How does a small helical protein grip a surface that offers mostly short side chains? The site here is lined with alanine, leucine, valine and threonine, mixed with polar and charged groups. A binder has to cover the nonpolar parts without stranding a polar group away from water. The target is an anti-sigma factor antagonist from Actinophytocola sp., or possibly one domain of it, and the binder is an 89-residue minibinder. All structures and binding changes below come from a prediction model, and none is measured.

Target sequence: MTVEMSELKGRTLGPGVDDVLVVRVTDEVDVKTAPNLQQALDETLDRMTGGCVVVDLTDVAFFGSPGLAVLANAAAKADQQSCQLRIVVGVNPIVRRSIEVTGLDQVLVLCVNVVEAATL

Starting binder: MSMSIFERLREIIREMKETAKTMGLGDLEFFLAFLNHVFQAFYGNSKDHDGTDFYYDEEEFEKFEEEYEELREVFKERIREIRRRRRRR

Predicted structure:
């Protein structure tokens, strides 16, 4: 599992668009790697006072139940900090199916790409 | 209309109590594992500070915990029922 953090300047996305922090995740999120994802999201959210964090899962090859629990926890943490959390799944059927089975599509803000996530 | 994360999760839990009767074994086991991981993640975060400060409203977390345990037992019973039926095949 690889996790990369970056900042996307709002002015490159359009007028009136705020800056966002993007956490891009690749490869497998399972019981062995979910703690690393948890840590990365905690660190990213701890840097925020308001604003928006985008978790990009487009290139995730496997996304198990511990990964979903990490997303649910991150959503709760973001809510407490008045930070927006958006999840980019693109057309990834593995991540989409996992979210649908748990009903988390009713909890998480799902987007098809980072531009949509940043401009909601 | 904005709802807290615990209110949203409790709604999911209530819906899943009704759909447990129609879920396949694989989906039941996946969702039970998910609930276990969710509970452990939230419980751990509620103990981050000196033990008196929680990330979440304590009363809402207690309501979630109660409903989570209830659903967990419903799912376990459903899994046992499916496995009993499969042994007769």

The starting binder is the initial running best. Each variant is built on the running best and compared with it, and its swaps carry forward only if it takes over.

What does F31Y+F34L do in the binder's second helix? Computed binding goes down. Phe31 originally rests on the target's Thr102, and Phe34 on Leu68, Ala69, Thr102 and Leu104. The variant has no reliable pose, so its contacts are unknown. The added hydroxyl or the lost ring could be responsible.

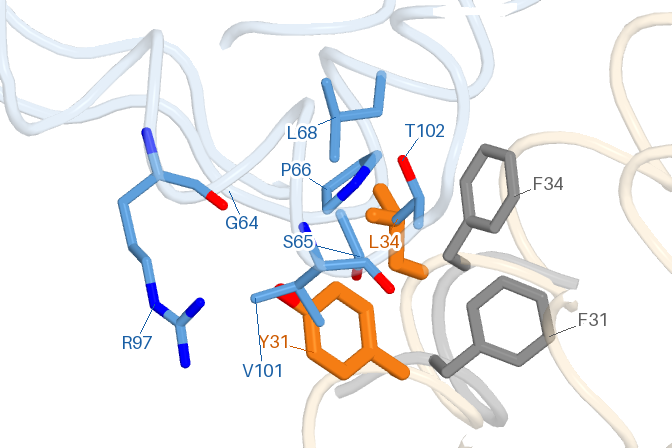
F31Y+F34L overlaid on the earlier pose near target Leu68, Val101 and Thr102, with old side chains gray, new ones orange and target residues blue. Only one of the repeated predictions is pictured each time, with dashes for its possible hydrogen bonds; the text follows the consensus of the predictions, so the two can differ.

How does L9V, in the first helix, fare? It scores below the running best. Leu9 only grazes the target's Leu104 and Val107, and the model cannot place the valine variant with confidence. A shorter, β-branched side chain may reach less well or suit the helix less.

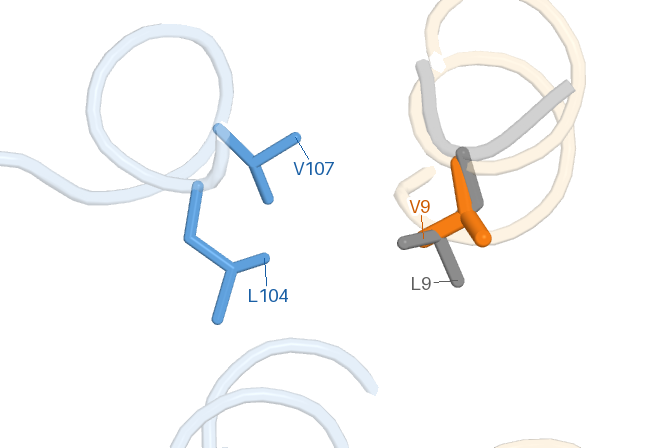
L9V beside target Leu104 and Val107.

What about V38F+Y56A, one swap in the second helix and one in a loop? Predicted affinity is about unchanged, so neither is kept. Val38 sits against the target's Ala69, while Tyr56 hydrogen-bonds to Asn73 and covers Ala76. With the new pose uncertain, two harmless swaps cannot be told from two that cancel.

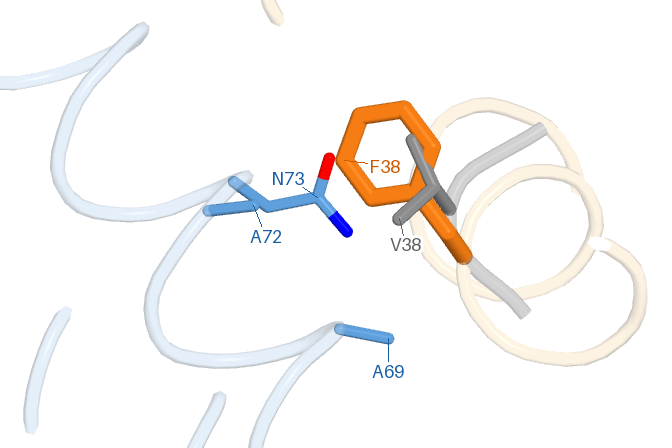
V38F near target Ala69, Ala72 and Asn73.

Where does F34W+Y55F land? It comes out behind in the prediction, with no dependable pose. Tryptophan may be too bulky for Phe34's place among the target's Leu68, Ala69, Thr102 and Leu104. Loop residue Tyr55 bonds to the target's Gln80 through the backbone, which phenylalanine could also do in principle, but the effects are not separated.

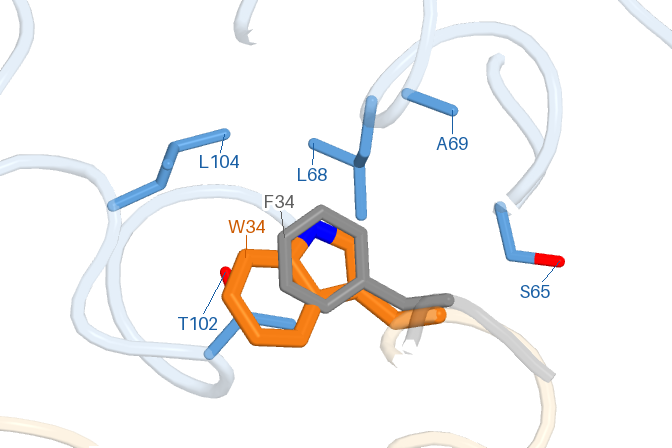
F34W among target Leu68, Ala69, Thr102 and Leu104.

And F34N on its own? Predicted affinity is lower. No trustworthy pose emerges, but a small amide probably makes a poor substitute for a ring against the target's Leu68 and Leu104. It covers less surface and gives up water to sit there.

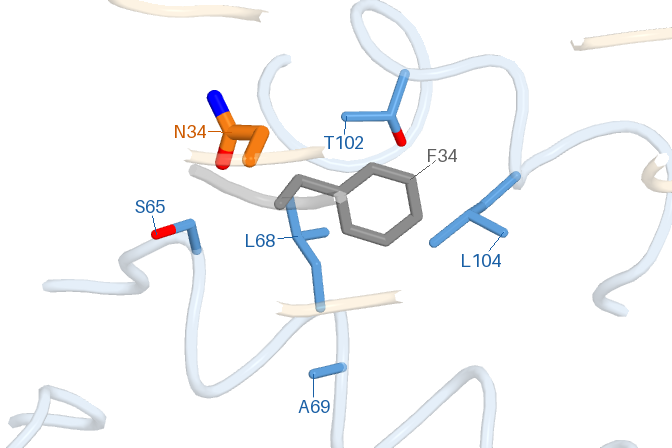
F34N with target Ser65, Leu68, Thr102 and Leu104.

What happens with V38L+F54M? The pair is predicted to stabilize the complex and becomes the running best. Leu38 touches the target's Ala69 just as valine does, and loop position 54 has no consistent target contact before or after. Elsewhere, the binder's Tyr55 gains packing and a hydrogen bond with the target's Asp46, while binder Arg8 stops packing on target Val107 and binder Asp27 loses its salt bridge to target Arg97. Leucine's preference for helices may help, but the contacts credit neither swap.

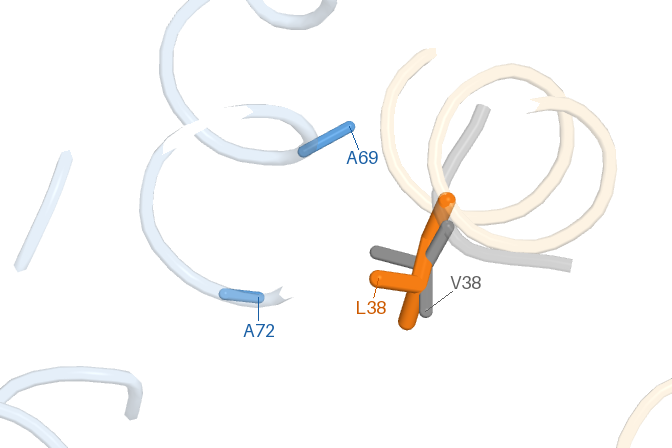
V38L beside target Ala69 and Ala72.

What does adding a hydroxyl with F34Y do? Computed binding drops sharply, and the pose becomes uncertain. Phe34 lies against the target's Leu68, Ala69, Thr102 and Leu104, so the likely inference is that this snug, largely nonpolar spot has neither room nor a partner for the hydroxyl.

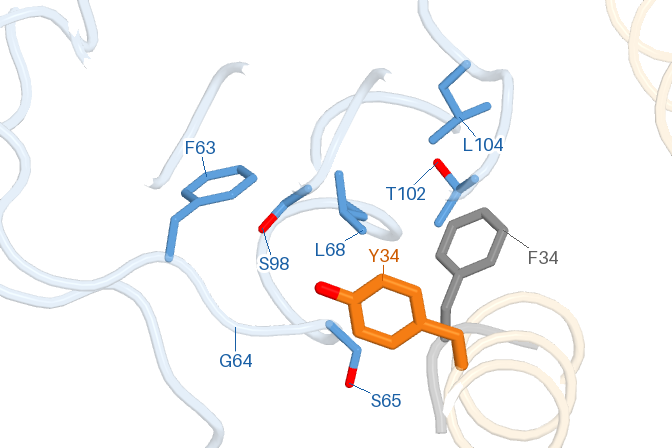
F34Y with target Phe63, Leu68, Ser98, Thr102 and Leu104.

How does L9N compare? It scores far below the running best and cannot be placed reliably. Leu9's faint contact with the target's Leu104 hardly explains so large a loss. Like valine, asparagine is shorter and less suited to a helix, so leucine may matter for the binder's own structure.

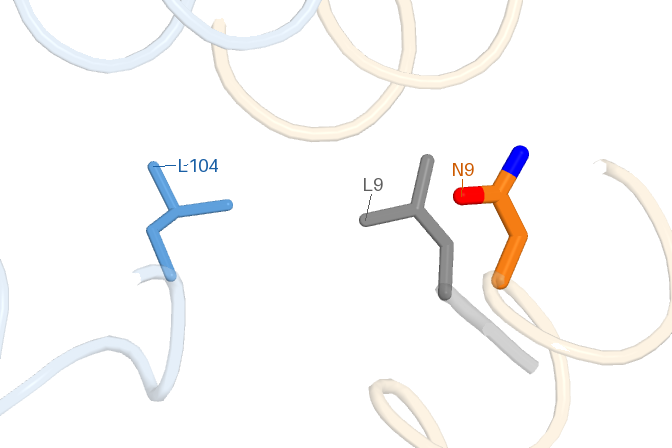
L9N overlaid on the earlier pose near target Leu104.

What comes of F34H? Predicted affinity is much lower, with no credible pose. Histidine keeps a flat ring but brings polar nitrogens to the patch formed by the target's Leu68 and Leu104. Taken together, the variants at this position suggest that both phenylalanine's size and its nonpolar character matter.

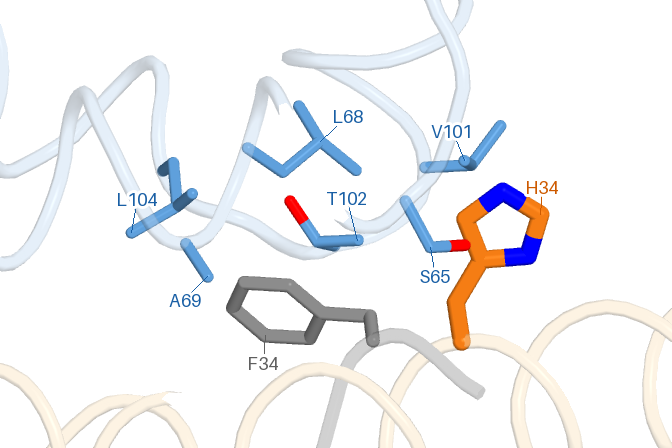
F34H among target Leu68, Ala69, Thr102 and Leu104.

What is the effect of H37S+N45Q, both in the second helix? The prediction is essentially level, and the running best stays. His37 leans on the target's Ser65 and Pro66, which serine only brushes. Asn45 hydrogen-bonds to the target's Asn73, whereas glutamine just skims it and the target's Gln38 and Asp42. The binder's Tyr55 and Tyr56 also lose their hydrogen bonds to target Asp46 and Asn73. The contacts do not explain why these losses cost so little.

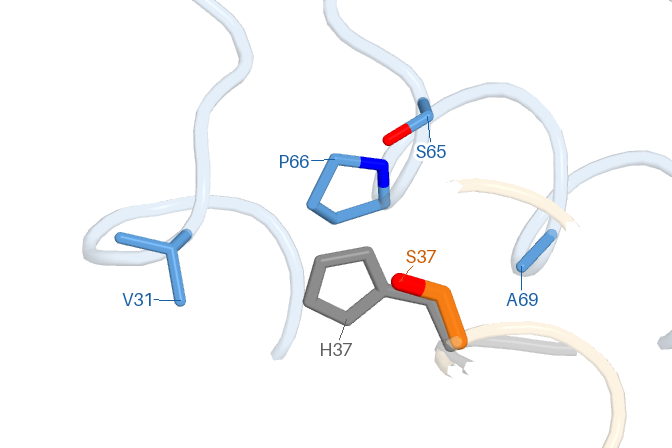
H37S near target Val31, Ser65, Pro66 and Ala69.

How does the loop swap Y55H turn out? It comes out far ahead in the prediction and is carried forward. Tyr55 contacts the target's Asp46 and Lys77, while histidine keeps only the backbone hydrogen bond to Gln80. The gains lie in the first helix: Ile5 now packs against the target's Asp79 and forms a backbone hydrogen bond with it, and Leu9 reaches the target's Ala72. Meanwhile, binder Leu38 loses its packing on target Ala69, and binder Tyr56 lets go of target Asn73 and Ala76. The smaller ring may allow the whole binder to settle differently.

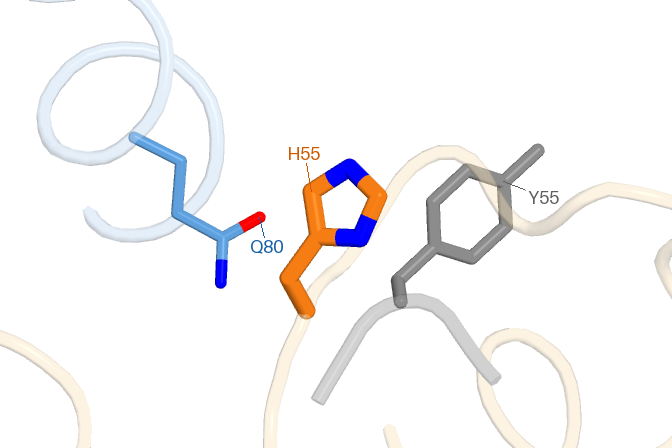
Y55H beside target Gln80, with the two binders superimposed.

What follows from S4E+L38Y? The pair is predicted to destabilize the complex severely, and no firm pose is found. Ser4, just ahead of the first helix, lies at the edge of the target's Asp79, and Leu38 lightly touches the target's Ala69 and Ala72. Glutamate could repel the aspartate, or tyrosine could bring an unwelcome hydroxyl to the alanines. This variant cannot say which.

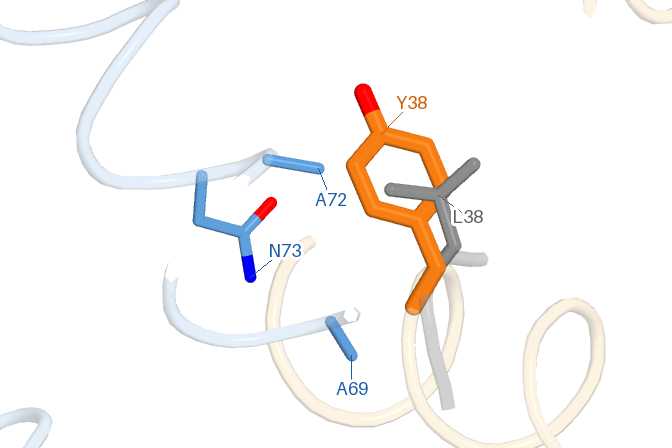
L38Y near target Ala69, Ala72 and Asn73.

What does N45L bring? Computed binding falls steeply, leaving the pose in doubt. Leucine is about asparagine's size but cannot make its side-chain hydrogen bond to the target's Asn73. Since the earlier glutamine variant holds level without that bond, polarity at this position may matter more than the bond itself.

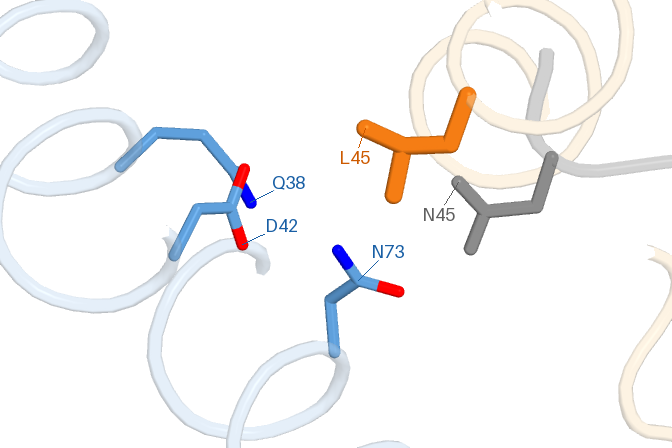
N45L overlaid on the earlier pose near target Gln38, Asp42 and Asn73.

And S4D+A33S? It comes out far behind in the prediction. In the second helix, Ser33 forms a hydrogen bond to the target's Ser65, which alanine only grazes. However, Asp4 puts a negative charge close to the target's Asp79. The binder's Val107 contact through Leu9 disappears, as does Ile5's backbone bond to that aspartate. Repulsion is a plausible cause and fits the glutamate variant too, though neither acidic swap is tested alone.

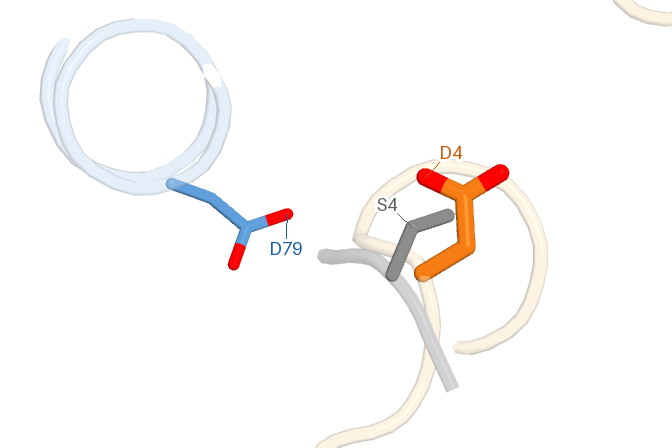
S4D beside target Asp79.

What does I5V+A41I do, with one swap in each of the first two helices? It scores above the running best and replaces it. Val5 keeps isoleucine's contacts with the target's Ala75, Ala76 and Asp79, including the backbone bond, but gives up Val107. Where Ala41 reaches only the target's Asn73, Ile41 also covers the target's Gln38, Ala69 and Val70. Binder Leu38 regains target Ala69 as well. Fuller packing at position 41 is the likelier explanation, although the swaps are not isolated.

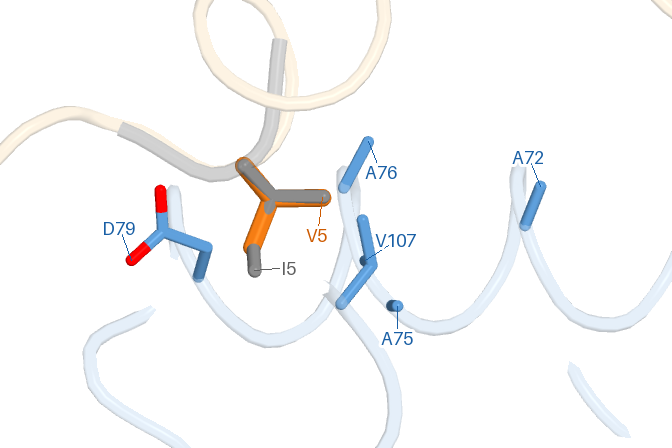
I5V among target Ala75, Ala76, Asp79 and Val107.

How does I41F fare? Predicted affinity is lower. Phenylalanine touches the same target residues as isoleucine, namely Gln38, Ala69, Val70 and Asn73, but the binder's Leu38 loses contact with Ala69. The larger ring may prop the helix away from the surface.

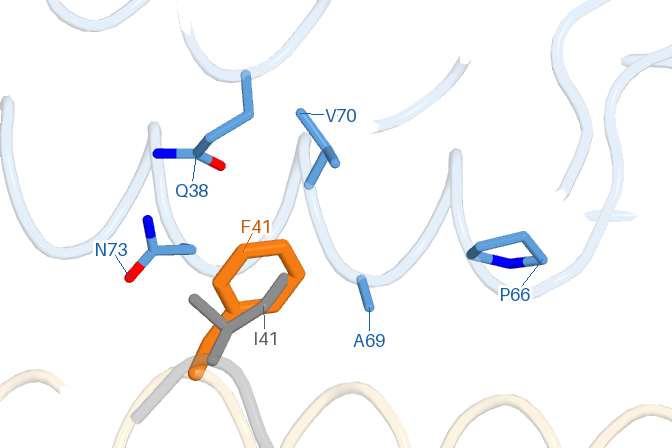
I41F with target Gln38, Ala69, Val70 and Asn73.

What changes with S4T+Y56F? Computed binding holds roughly steady, so the swaps are not adopted. Thr4, like serine, only brushes the target's Asp79, and position 56 has no lasting target contact with either ring. Binder Ile12 gains packing on target Gln106 while binder Leu38 loses target Ala69. Conservative changes at these margins appear to be tolerated.

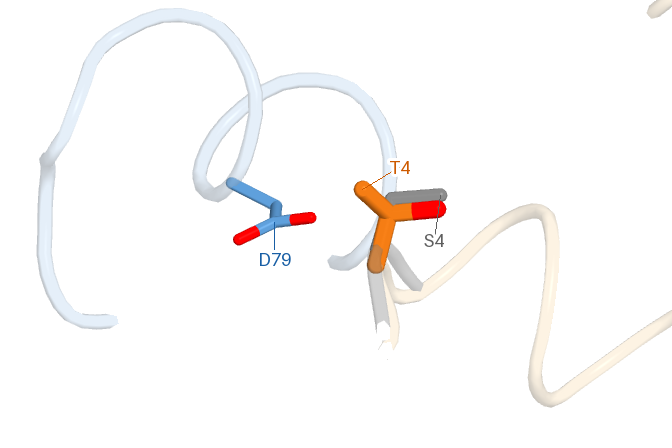
S4T beside target Asp79.

The overall best carries I5V+V38L+A41I+F54M+Y55H. It scores far above the starting binder, and its interface is predicted with confidence.

Final binder: MSMSVFERLREIIREMKETAKTMGLGDLEFFLAFLNHLFQIFYGNSKDHDGTDMHYDEEEFEKFEEEYEELREVFKERIREIRRRRRRR

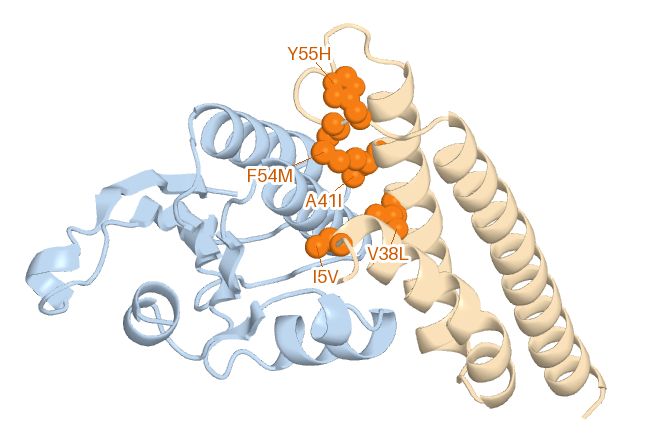
The final complex, with the target pale blue, the binder pale orange and the side chains that differ from the start as orange spheres.

For this target, the predictions favor a nonpolar face on the binder's second helix. Phe34 is central, sitting on the target's Leu68, Ala69, Thr102 and Leu104, and every variant that replaces it scores lower. Beside it, Phe30 and Phe31 cover the region around the target's Thr102, and Phe42 lies on the target's Asn73 and Ala76. Medium aliphatic side chains, Leu38 and Ile41, appear to suit the surface around the target's Ala69. On the first helix, Val5 meets the target's Ala75, Ala76 and Asp79, and position 9 favors leucine over valine or asparagine.

Around that core, the predictions favor a polar amide at binder position 45, facing the target's Asn73, and histidine over tyrosine at 55, with its backbone bond to the target's Gln80. In the final model, binder Met54 also packs on the target's Ala76, Lys77 and Gln80, and binder Asp27 again pairs with target Arg97. Binder Asp53 sits near target Asp46, a possible repulsion that remains untested.

The predictions argue against polar or resized side chains at binder position 34, phenylalanine at 41, leucine at 45 and, more tentatively, a negative charge at 4 beside the target's Asp79.